# Fitting an antibody to a DUF6894 family protein

An arginine on a loop, its positive charge met by acidic side chains from both antibody chains, was the most distinctive feature of this binding site. It belonged to the target, a DUF6894 family protein from an unclassified Sphingomonas, whose sequence here may represent a single domain. The binder was an antibody Fv. All structures and binding outcomes described here came from computation, and none was measured.

Target sequence: MQRFFIHVWNGTGFVPDEEGQELPGPEAAVETAIDSVRSIVSEDARYGLIDLDGRVRVDDARGQTVAELAFRDAFTLRLEGDGS

Starting antibody: VH: EVQLVESGGGLVQPGGSLRLSCAASGFSSSKYSAHWVRQAPGKGLEWVAEFSPKTGETYYADSVKGRFTISADTSKNTAYLQMNSLRAEDTAVYYCARGGYDEEFGTYINLSAYWGQGTLVTVSS VL: DIQMTQSPSSLSASVGDRVTITCRASQSVYWSLAWYQQKPGKAPKLLIYSASRLQSGVPSRFSGSRSGTDFTLTISSLQPEDFATYYCQQSSSDPHTFGQGTKVEIK

In silico complex, binder last:
Amino acid sequence: MQRFFIHVWNGTGFVPDEEGQELPGPEAAVETAIDSVRSIVSEDARYGLIDLDGRVRVDDARGQTVAELAFRDAFTLRLEGDGS
Amino acid sequence: EVQLVESGGGLVQPGGSLRLSCAASGFSSSKYSAHWVRQAPGKGLEWVAEFSPKTGETYYADSVKGRFTISADTSKNTAYLQMNSLRAEDTAVYYCARGGYDEEFGTYINLSAYWGQGTLVTVSS
Amino acid sequence: DIQMTQSPSSLSASVGDRVTITCRASQSVYWSLAWYQQKPGKAPKLLIYSASRLQSGVPSRFSGSRSGTDFTLTISSLQPEDFATYYCQQSSSDPHTFGQGTKVEIK
């Protein structure tokens, strides 16, 4: 178990993860960050807004960046008329 | 303006010692990681050592572990690399570097974001 | 130790070309990957961190991407000042290994 910090920036501002959480390792921390982004975007989508203008960053307790993802990176988008 | 100036390089015999200094200006060093990276003549970059201010811990490449010590004096805004038991393969330009700050997240990043111009260490009989 | 293998070792290109340099990690480094530019006689300069994040003051023609253990630095339209050697570095585990470098030369 290691402590990871999952920070979120979106259109409404920065939401730091001051406390962090204990997770089995970097892979689990990245998966947790992706799930958080999907939860955030899904909640906005309930009200008719798909807002991908955001980022999440995962840091470890040492201060090293484990991951940085744009909200867009948590999704695969398919749009009508966007055919290849 | 962020500046890092290395000093203390020179010619030394195998088995000798040197202490490199990295004088910082334009920022307070207390929140930023410090890094030493070296480059042998005509070769690539090799990570040597890191000081993490978040934990106060030091980290070293296996090739220098037990021989080199990174330290800092925040009152002088200066980092140091004490190099003992020097070998010919330690011959290189030694760079100091400072960690980054991501303005969007307002957080510090432990990587070599800003670099000094380097100081040459030559280990030769 | 995690080995970082860059390809190609060198390339020749003309101003205006799109240049792609790759770096492969011997095991997962997650997003803990940075790109540096170094000109002869000069210190390296950070271009990209966290695999794809552009460092402040770096032109937007530089971009980075990640696919598993494969990382790519792209220069969309090569400029005269971009002729240099480029290095990747992982910081996921100690030692924080660099790739062997890619020299970009004028054709």

Heavy- and light-chain residues carry the prefixes H: and L:, numbered sequentially along each chain. Residues without a prefix, including H7 and L69, belong to the target.

In the starting model, that arginine, R62, formed salt bridges with H:E50 and L:D94 and lay against H:Y59. CDR-H3 covered the strands bearing H7, W9 and R57, while the light chain reached from T65 through L69 and over to the helix at P26. A script chose the swaps, and each mutant was built on and compared with the incumbent, the best design up to that point.

## Mutant 1: L:Y30L

Swapping tyrosine for leucine in CDR-L1 gave a better predicted binder. The tyrosine had rested against P26, E27 and V66. Leucine kept P26 and V66, both nonpolar, and gave up the charged E27. A compact hydrocarbon side chain probably suited this patch better than a long ring tipped with a hydroxyl. This mutant became the incumbent.

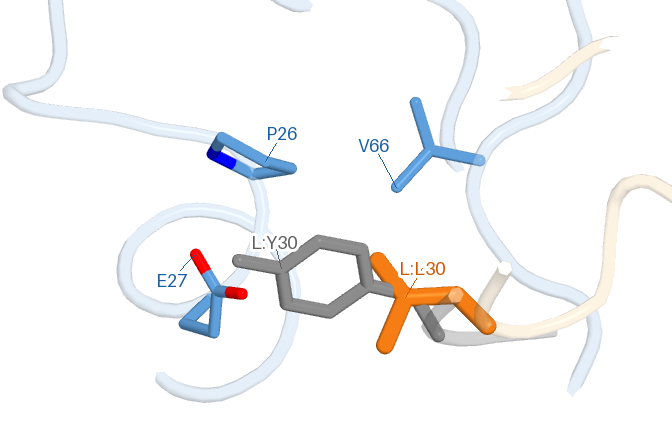
L:Y30L beside P26, E27 and V66, with the old side chain in gray, the new one in orange and target residues in blue. Here and below, any dashes link polar atoms that lie close in one sampled model; the description keeps to bonds found in a majority of the models.

## Mutant 2: L:L30R

Arginine at the same position brought a large predicted loss. Like leucine, it touched P26 and V66, and it added a salt bridge to E27. Elsewhere, L:W31 and L:S50 gained contacts with T65, but the backbone hydrogen bond between L:W31 and V66 disappeared, as did the bond from H:S52 to the R62 backbone.

Reaching E27 may have disturbed the neighboring backbone pairing, a reminder that a new salt bridge has to be weighed against the rest of the interface. Leucine stayed.

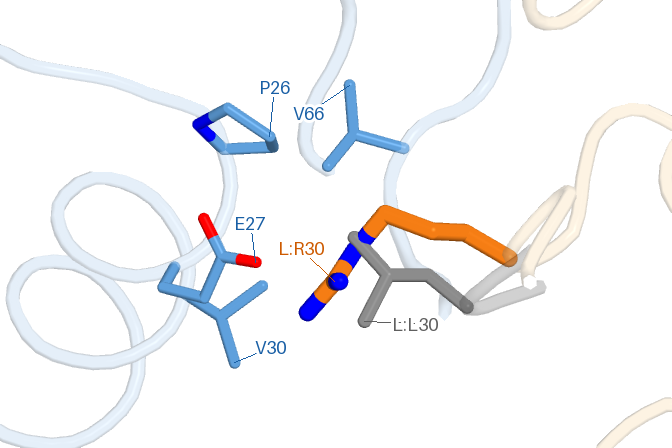
L:L30R with P26, E27, V30 and V66.

## Mutant 3: H:I109V

With valine replacing isoleucine in CDR-H3, predicted binding was essentially unchanged. Isoleucine had leaned on R57, whereas valine, shorter by one carbon, only grazed R57, G63 and T65. That packing apparently contributed little. The incumbent kept its isoleucine.

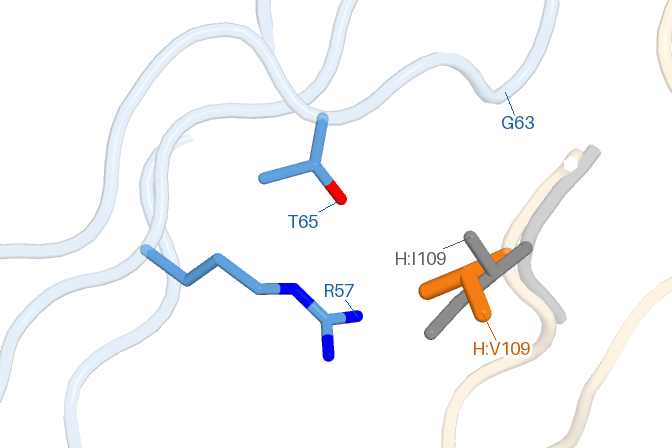
H:I109V near R57, G63 and T65.

## Mutant 4: H:I109L and L:H96Y

These swaps, in CDR-H3 and CDR-L3 respectively, together made a much poorer predicted binder. Leucine traded isoleucine's packing against R57 for glancing contact with R57, G63 and T65. Tyrosine preserved the histidine's hydrogen bond to R62 and pressed its larger ring against R62 and Q64. L:S50 gained a hydrogen bond and packing with T65, while H:S52 lost its bond to the R62 backbone.

This mutant alone could not show how the loss was divided between the swaps. Neither was kept.

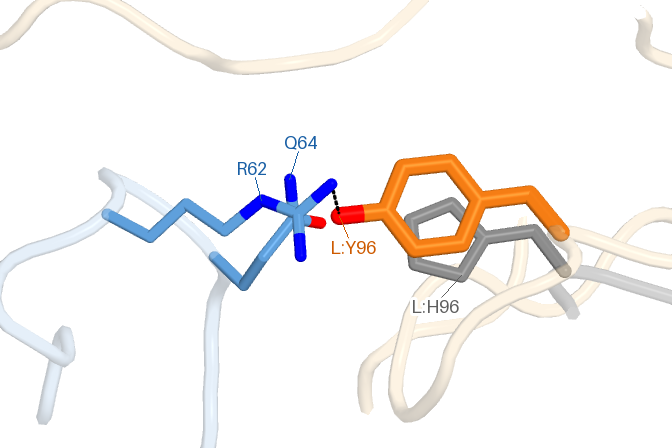
L:H96Y, one of the paired swaps, with R62 and Q64.

## Mutant 5: L:H96Y

On its own, the histidine-to-tyrosine swap was predicted to impair binding. The hydrogen bond to R62 again survived, with added packing against R62 and Q64, so the contacts offered no obvious explanation. The larger ring may have crowded the target loop.

The loss was smaller than in mutant 4, suggesting that H:I109L had added to the cost in that combination. Histidine remained.

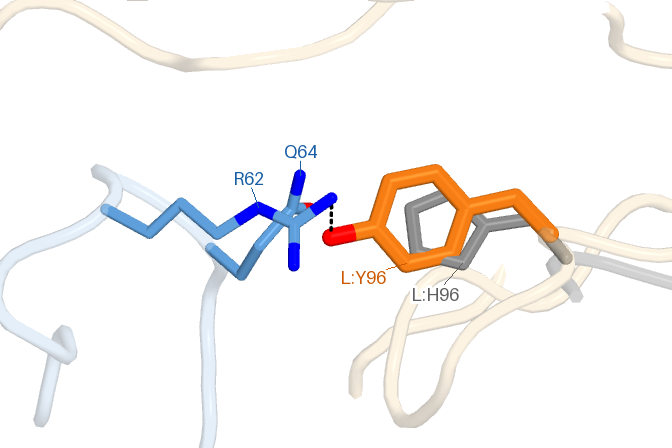
L:H96Y as a single swap, beside R62 and Q64.

## Mutant 6: H:F105W

Enlarging this CDR-H3 aromatic to tryptophan made no appreciable difference to predicted binding. Phenylalanine had sat against H7, W9, F14 and R57. Tryptophan retained these and spread to V8, R55, V56 and E68. The aromatic patch accommodated either ring, and phenylalanine perhaps already supplied most of the useful burial. It was retained.

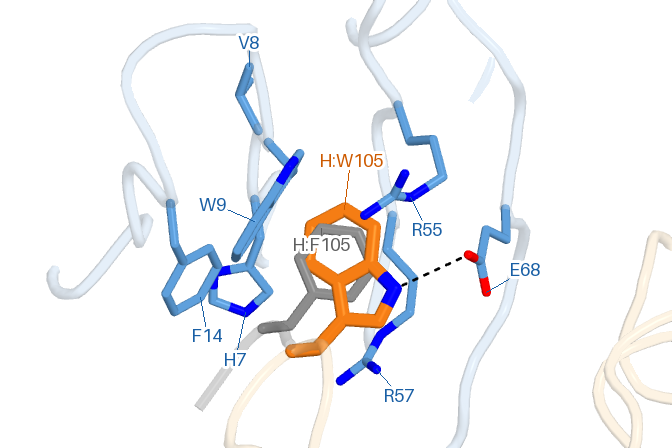
H:F105W among H7, V8, W9, F14, R55, R57 and E68.

## Mutant 7: L:W31S and L:H96N

Predicted binding was sharply reduced by this pair of swaps in CDR-L1 and CDR-L3. Tryptophan had covered A67 and L69 and hydrogen-bonded to the E68 backbone. Serine kept the A67 contact and the backbone pairing with V66, but lost L69 and the E68 bond. Asparagine gave up the histidine's hydrogen bond to R62 and merely brushed R62 and Q64. H:F105 picked up contact with E68.

Uncovering a hydrophobic surface and removing hydrogen bonds were both plausible costs, but neither swap was tested separately. Both were discarded.

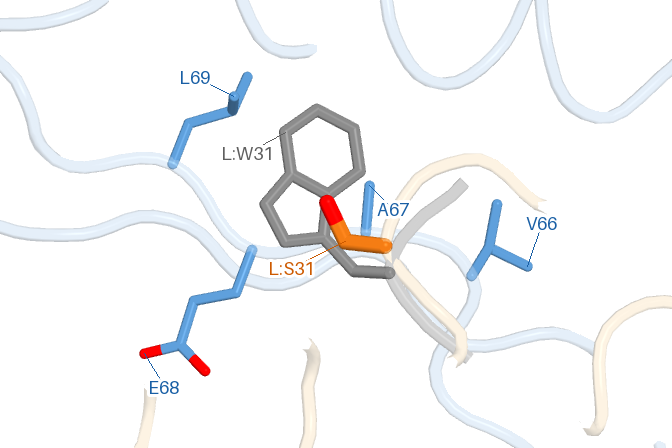
L:W31S, one of the paired swaps, with V66, A67, E68 and L69.

## Mutant 8: L:S50M

Methionine in place of this CDR-L2 serine produced a predicted loss. Serine had only skimmed T65 and E68, while methionine packed against both and against R57. All of these partners were polar or charged, so a nonpolar chain may have shielded them from water without offering good hydrogen bonds in return. Serine stayed.

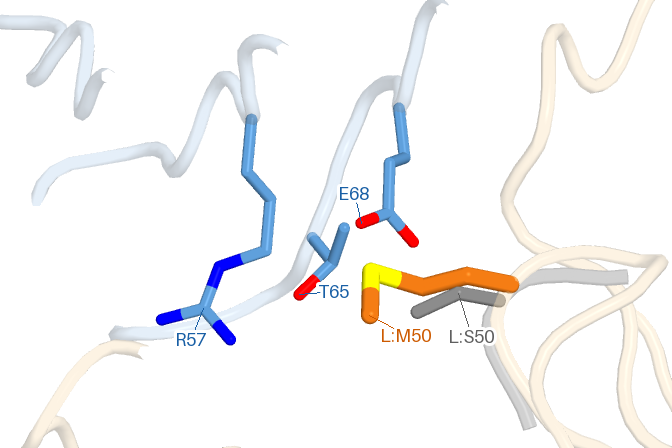
L:S50M alongside R57, T65 and E68.

## Mutant 9: L:S91R

Predicted binding was improved when arginine replaced serine in CDR-L3. Serine had hydrogen-bonded to Q64. Arginine did so too, and also laid its long side chain against the glutamine, although L:H96 lost its hydrogen bond to R62.

The benefit probably came from adding packing while still satisfying a polar partner. This mutant, carrying L:Y30L and L:S91R, became the incumbent.

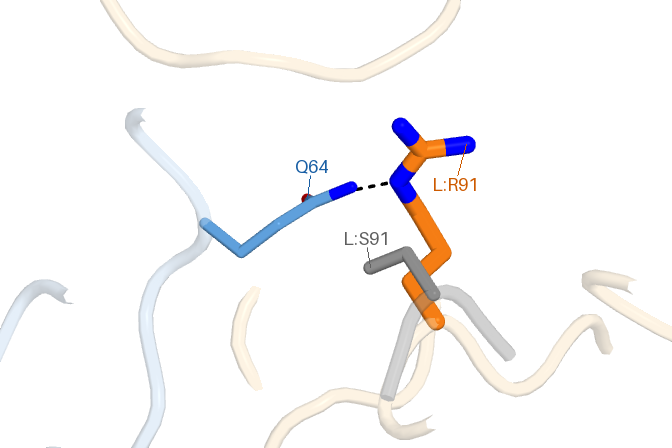
L:S91R next to Q64.

## Mutant 10: H:L111Y

Changing this CDR-H3 leucine to tyrosine was predicted to impair binding severely. Leucine had made no consistent target contact, and tyrosine only just reached T65. H:F105 gained packing against R55, and H:S52 lost its bond to the R62 backbone.

These modest changes did not explain so large a loss. The leucine may have supported the shape of the antibody's own loop, and it was kept.

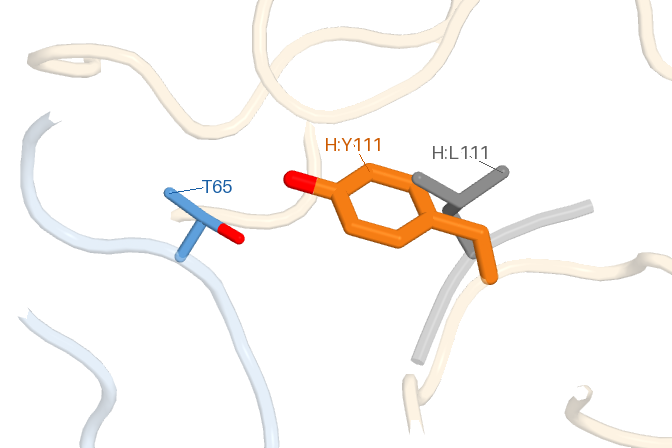
H:L111Y near T65.

## Mutant 11: H:Y59L

Replacing this CDR-H2 tyrosine with leucine yielded a poorer predicted binder. The ring had lain against R62, which leucine scarcely reached. H:T55 gained contact with that arginine, but its salt bridges to H:E50 and L:D94 both vanished.

Aromatic rings pair well with arginine's flat, charged end, and this one probably held R62 in position for its acidic partners. Tyrosine remained.

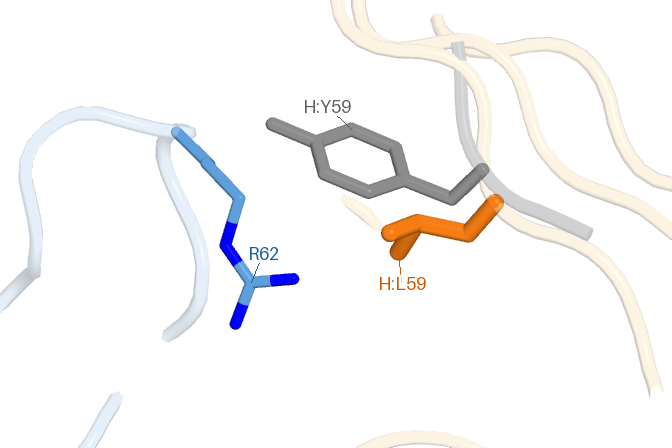
H:Y59L beside R62.

## Mutant 12: H:T55V and H:I109L

Combining these CDR-H2 and CDR-H3 swaps gave a predicted gain. Threonine had only grazed A61 and R62, whereas valine, with a methyl replacing the hydroxyl, settled against A61. At H:109, leucine remained as loosely engaged as isoleucine now was, brushing D59 in addition to R57, G63 and T65. H:F105 left R57 and gained V15 and P16, L:W31 packed against V66, and H:S52 lost its bond to the R62 backbone.

Valine against alanine was a plausible nonpolar match, but neither swap could be credited alone, and H:I109L had also appeared in the unfavorable mutant 4. Both entered the incumbent.

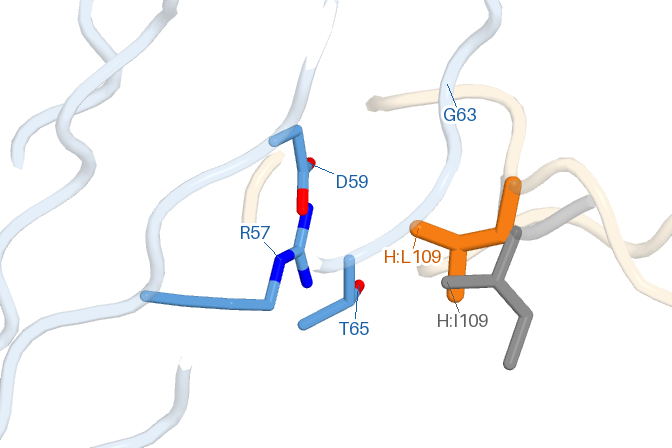
H:I109L, one of the paired swaps, with R57, D59, G63 and T65.

## Mutant 13: H:S52N

Asparagine at this CDR-H2 position left predicted binding about level. Serine by now had little contact with R62, and the longer asparagine packed against it and restored the hydrogen bond to its backbone. L:S32 gained contact with Q64, but packing was lost between H:F105 and W9 and between L:R91 and Q64. The changes may have offset one another, and serine was retained.

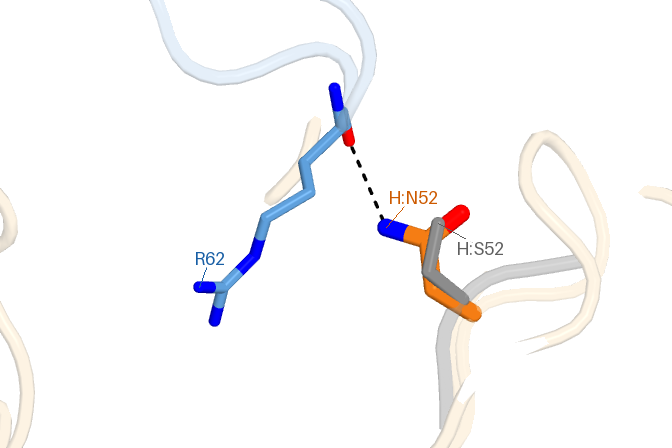
H:S52N next to R62.

## Mutant 14: L:S93G

Swapping this CDR-L3 serine for glycine was neutral for predicted binding. Neither residue made consistent contact with the target, and the only addition was packing between H:D102 and R57. The serine side chain appeared dispensable, but removing it offered no advantage, so the incumbent stood.

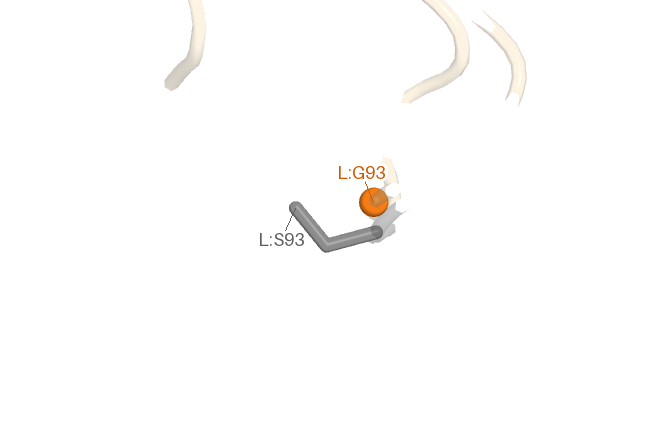
L:S93G, with no target residue close enough to be drawn.

## Mutant 15: H:S30D and H:L111Y

This pairing of CDR-H1 and CDR-H3 swaps reduced predicted binding. Neither serine nor aspartate at H:30 engaged the target consistently. At H:111, tyrosine packed against T65, where leucine had made no lasting contact. H:S52 regained its bond to the R62 backbone, H:F105 exchanged V15 and P16 for R55 and R57, and H:E104 lost contact with F14.

The result agreed with H:L111Y being unfavorable in mutant 10. Because the background had changed, the milder loss could not be credited to H:S30D. Neither swap was kept.

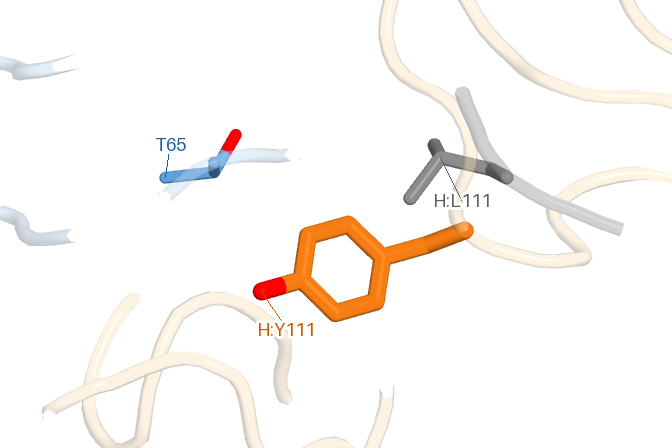
H:L111Y, one of the paired swaps, beside T65.

## The resulting design

Mutant 12 was the best overall, carrying L:Y30L, L:S91R, H:T55V and H:I109L. It was a much better predicted binder than the starting antibody, and its interface was modelled with confidence.

Final antibody: VH: EVQLVESGGGLVQPGGSLRLSCAASGFSSSKYSAHWVRQAPGKGLEWVAEFSPKVGETYYADSVKGRFTISADTSKNTAYLQMNSLRAEDTAVYYCARGGYDEEFGTYLNLSAYWGQGTLVTVSS VL: DIQMTQSPSSLSASVGDRVTITCRASQSVLWSLAWYQQKPGKAPKLLIYSASRLQSGVPSRFSGSRSGTDFTLTISSLQPEDFATYYCQQRSSDPHTFGQGTKVEIK

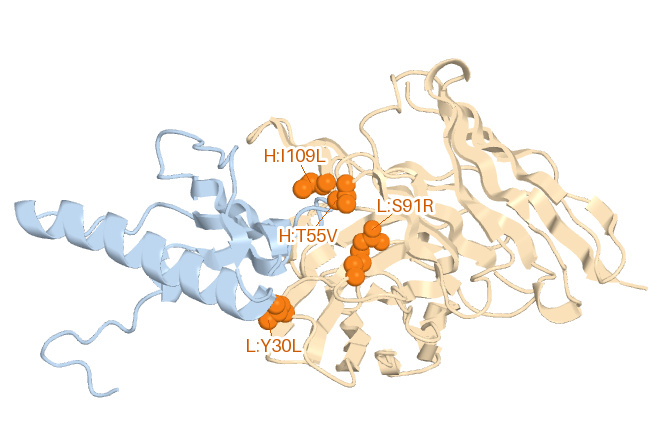
The whole final complex, with the target in pale blue, the antibody in pale orange and side chains that differ from the start as orange spheres.

## What this target wants from a binder

Around R62, the predictions favored an aromatic ring at H:59, with the acidic H:E50 and L:D94 supplying salt bridges. At neighboring Q64, they favored arginine at L:91, which both packed and hydrogen-bonded. Other polar contacts in the best model were never varied directly: H:D102 and H:T107 with R57, H:E104 with R55, L:R53 with E68, and H:N110 and L:S32 with the backbone at R62, G63 and T65.

On the nonpolar surfaces, the predictions favored leucine at L:30 against P26 and V66, and accepted phenylalanine or tryptophan at H:105 against H7, W9 and F14. Tryptophan at L:31 covered V30, V66, A67 and L69 while pairing with the V66 backbone. Its value, like that of H:V55 against A61 and H:L109, was tested only in combination.

The predictions argued against arginine at L:30, leucine at H:59, methionine at L:50, tyrosine at L:96 or H:111, and shrinking L:W31 and L:H96 together. Several of these swaps added contacts yet lowered predicted binding, so the favored approach was to match each patch's chemistry while preserving the salt bridges to R62 and the backbone pairing with V66.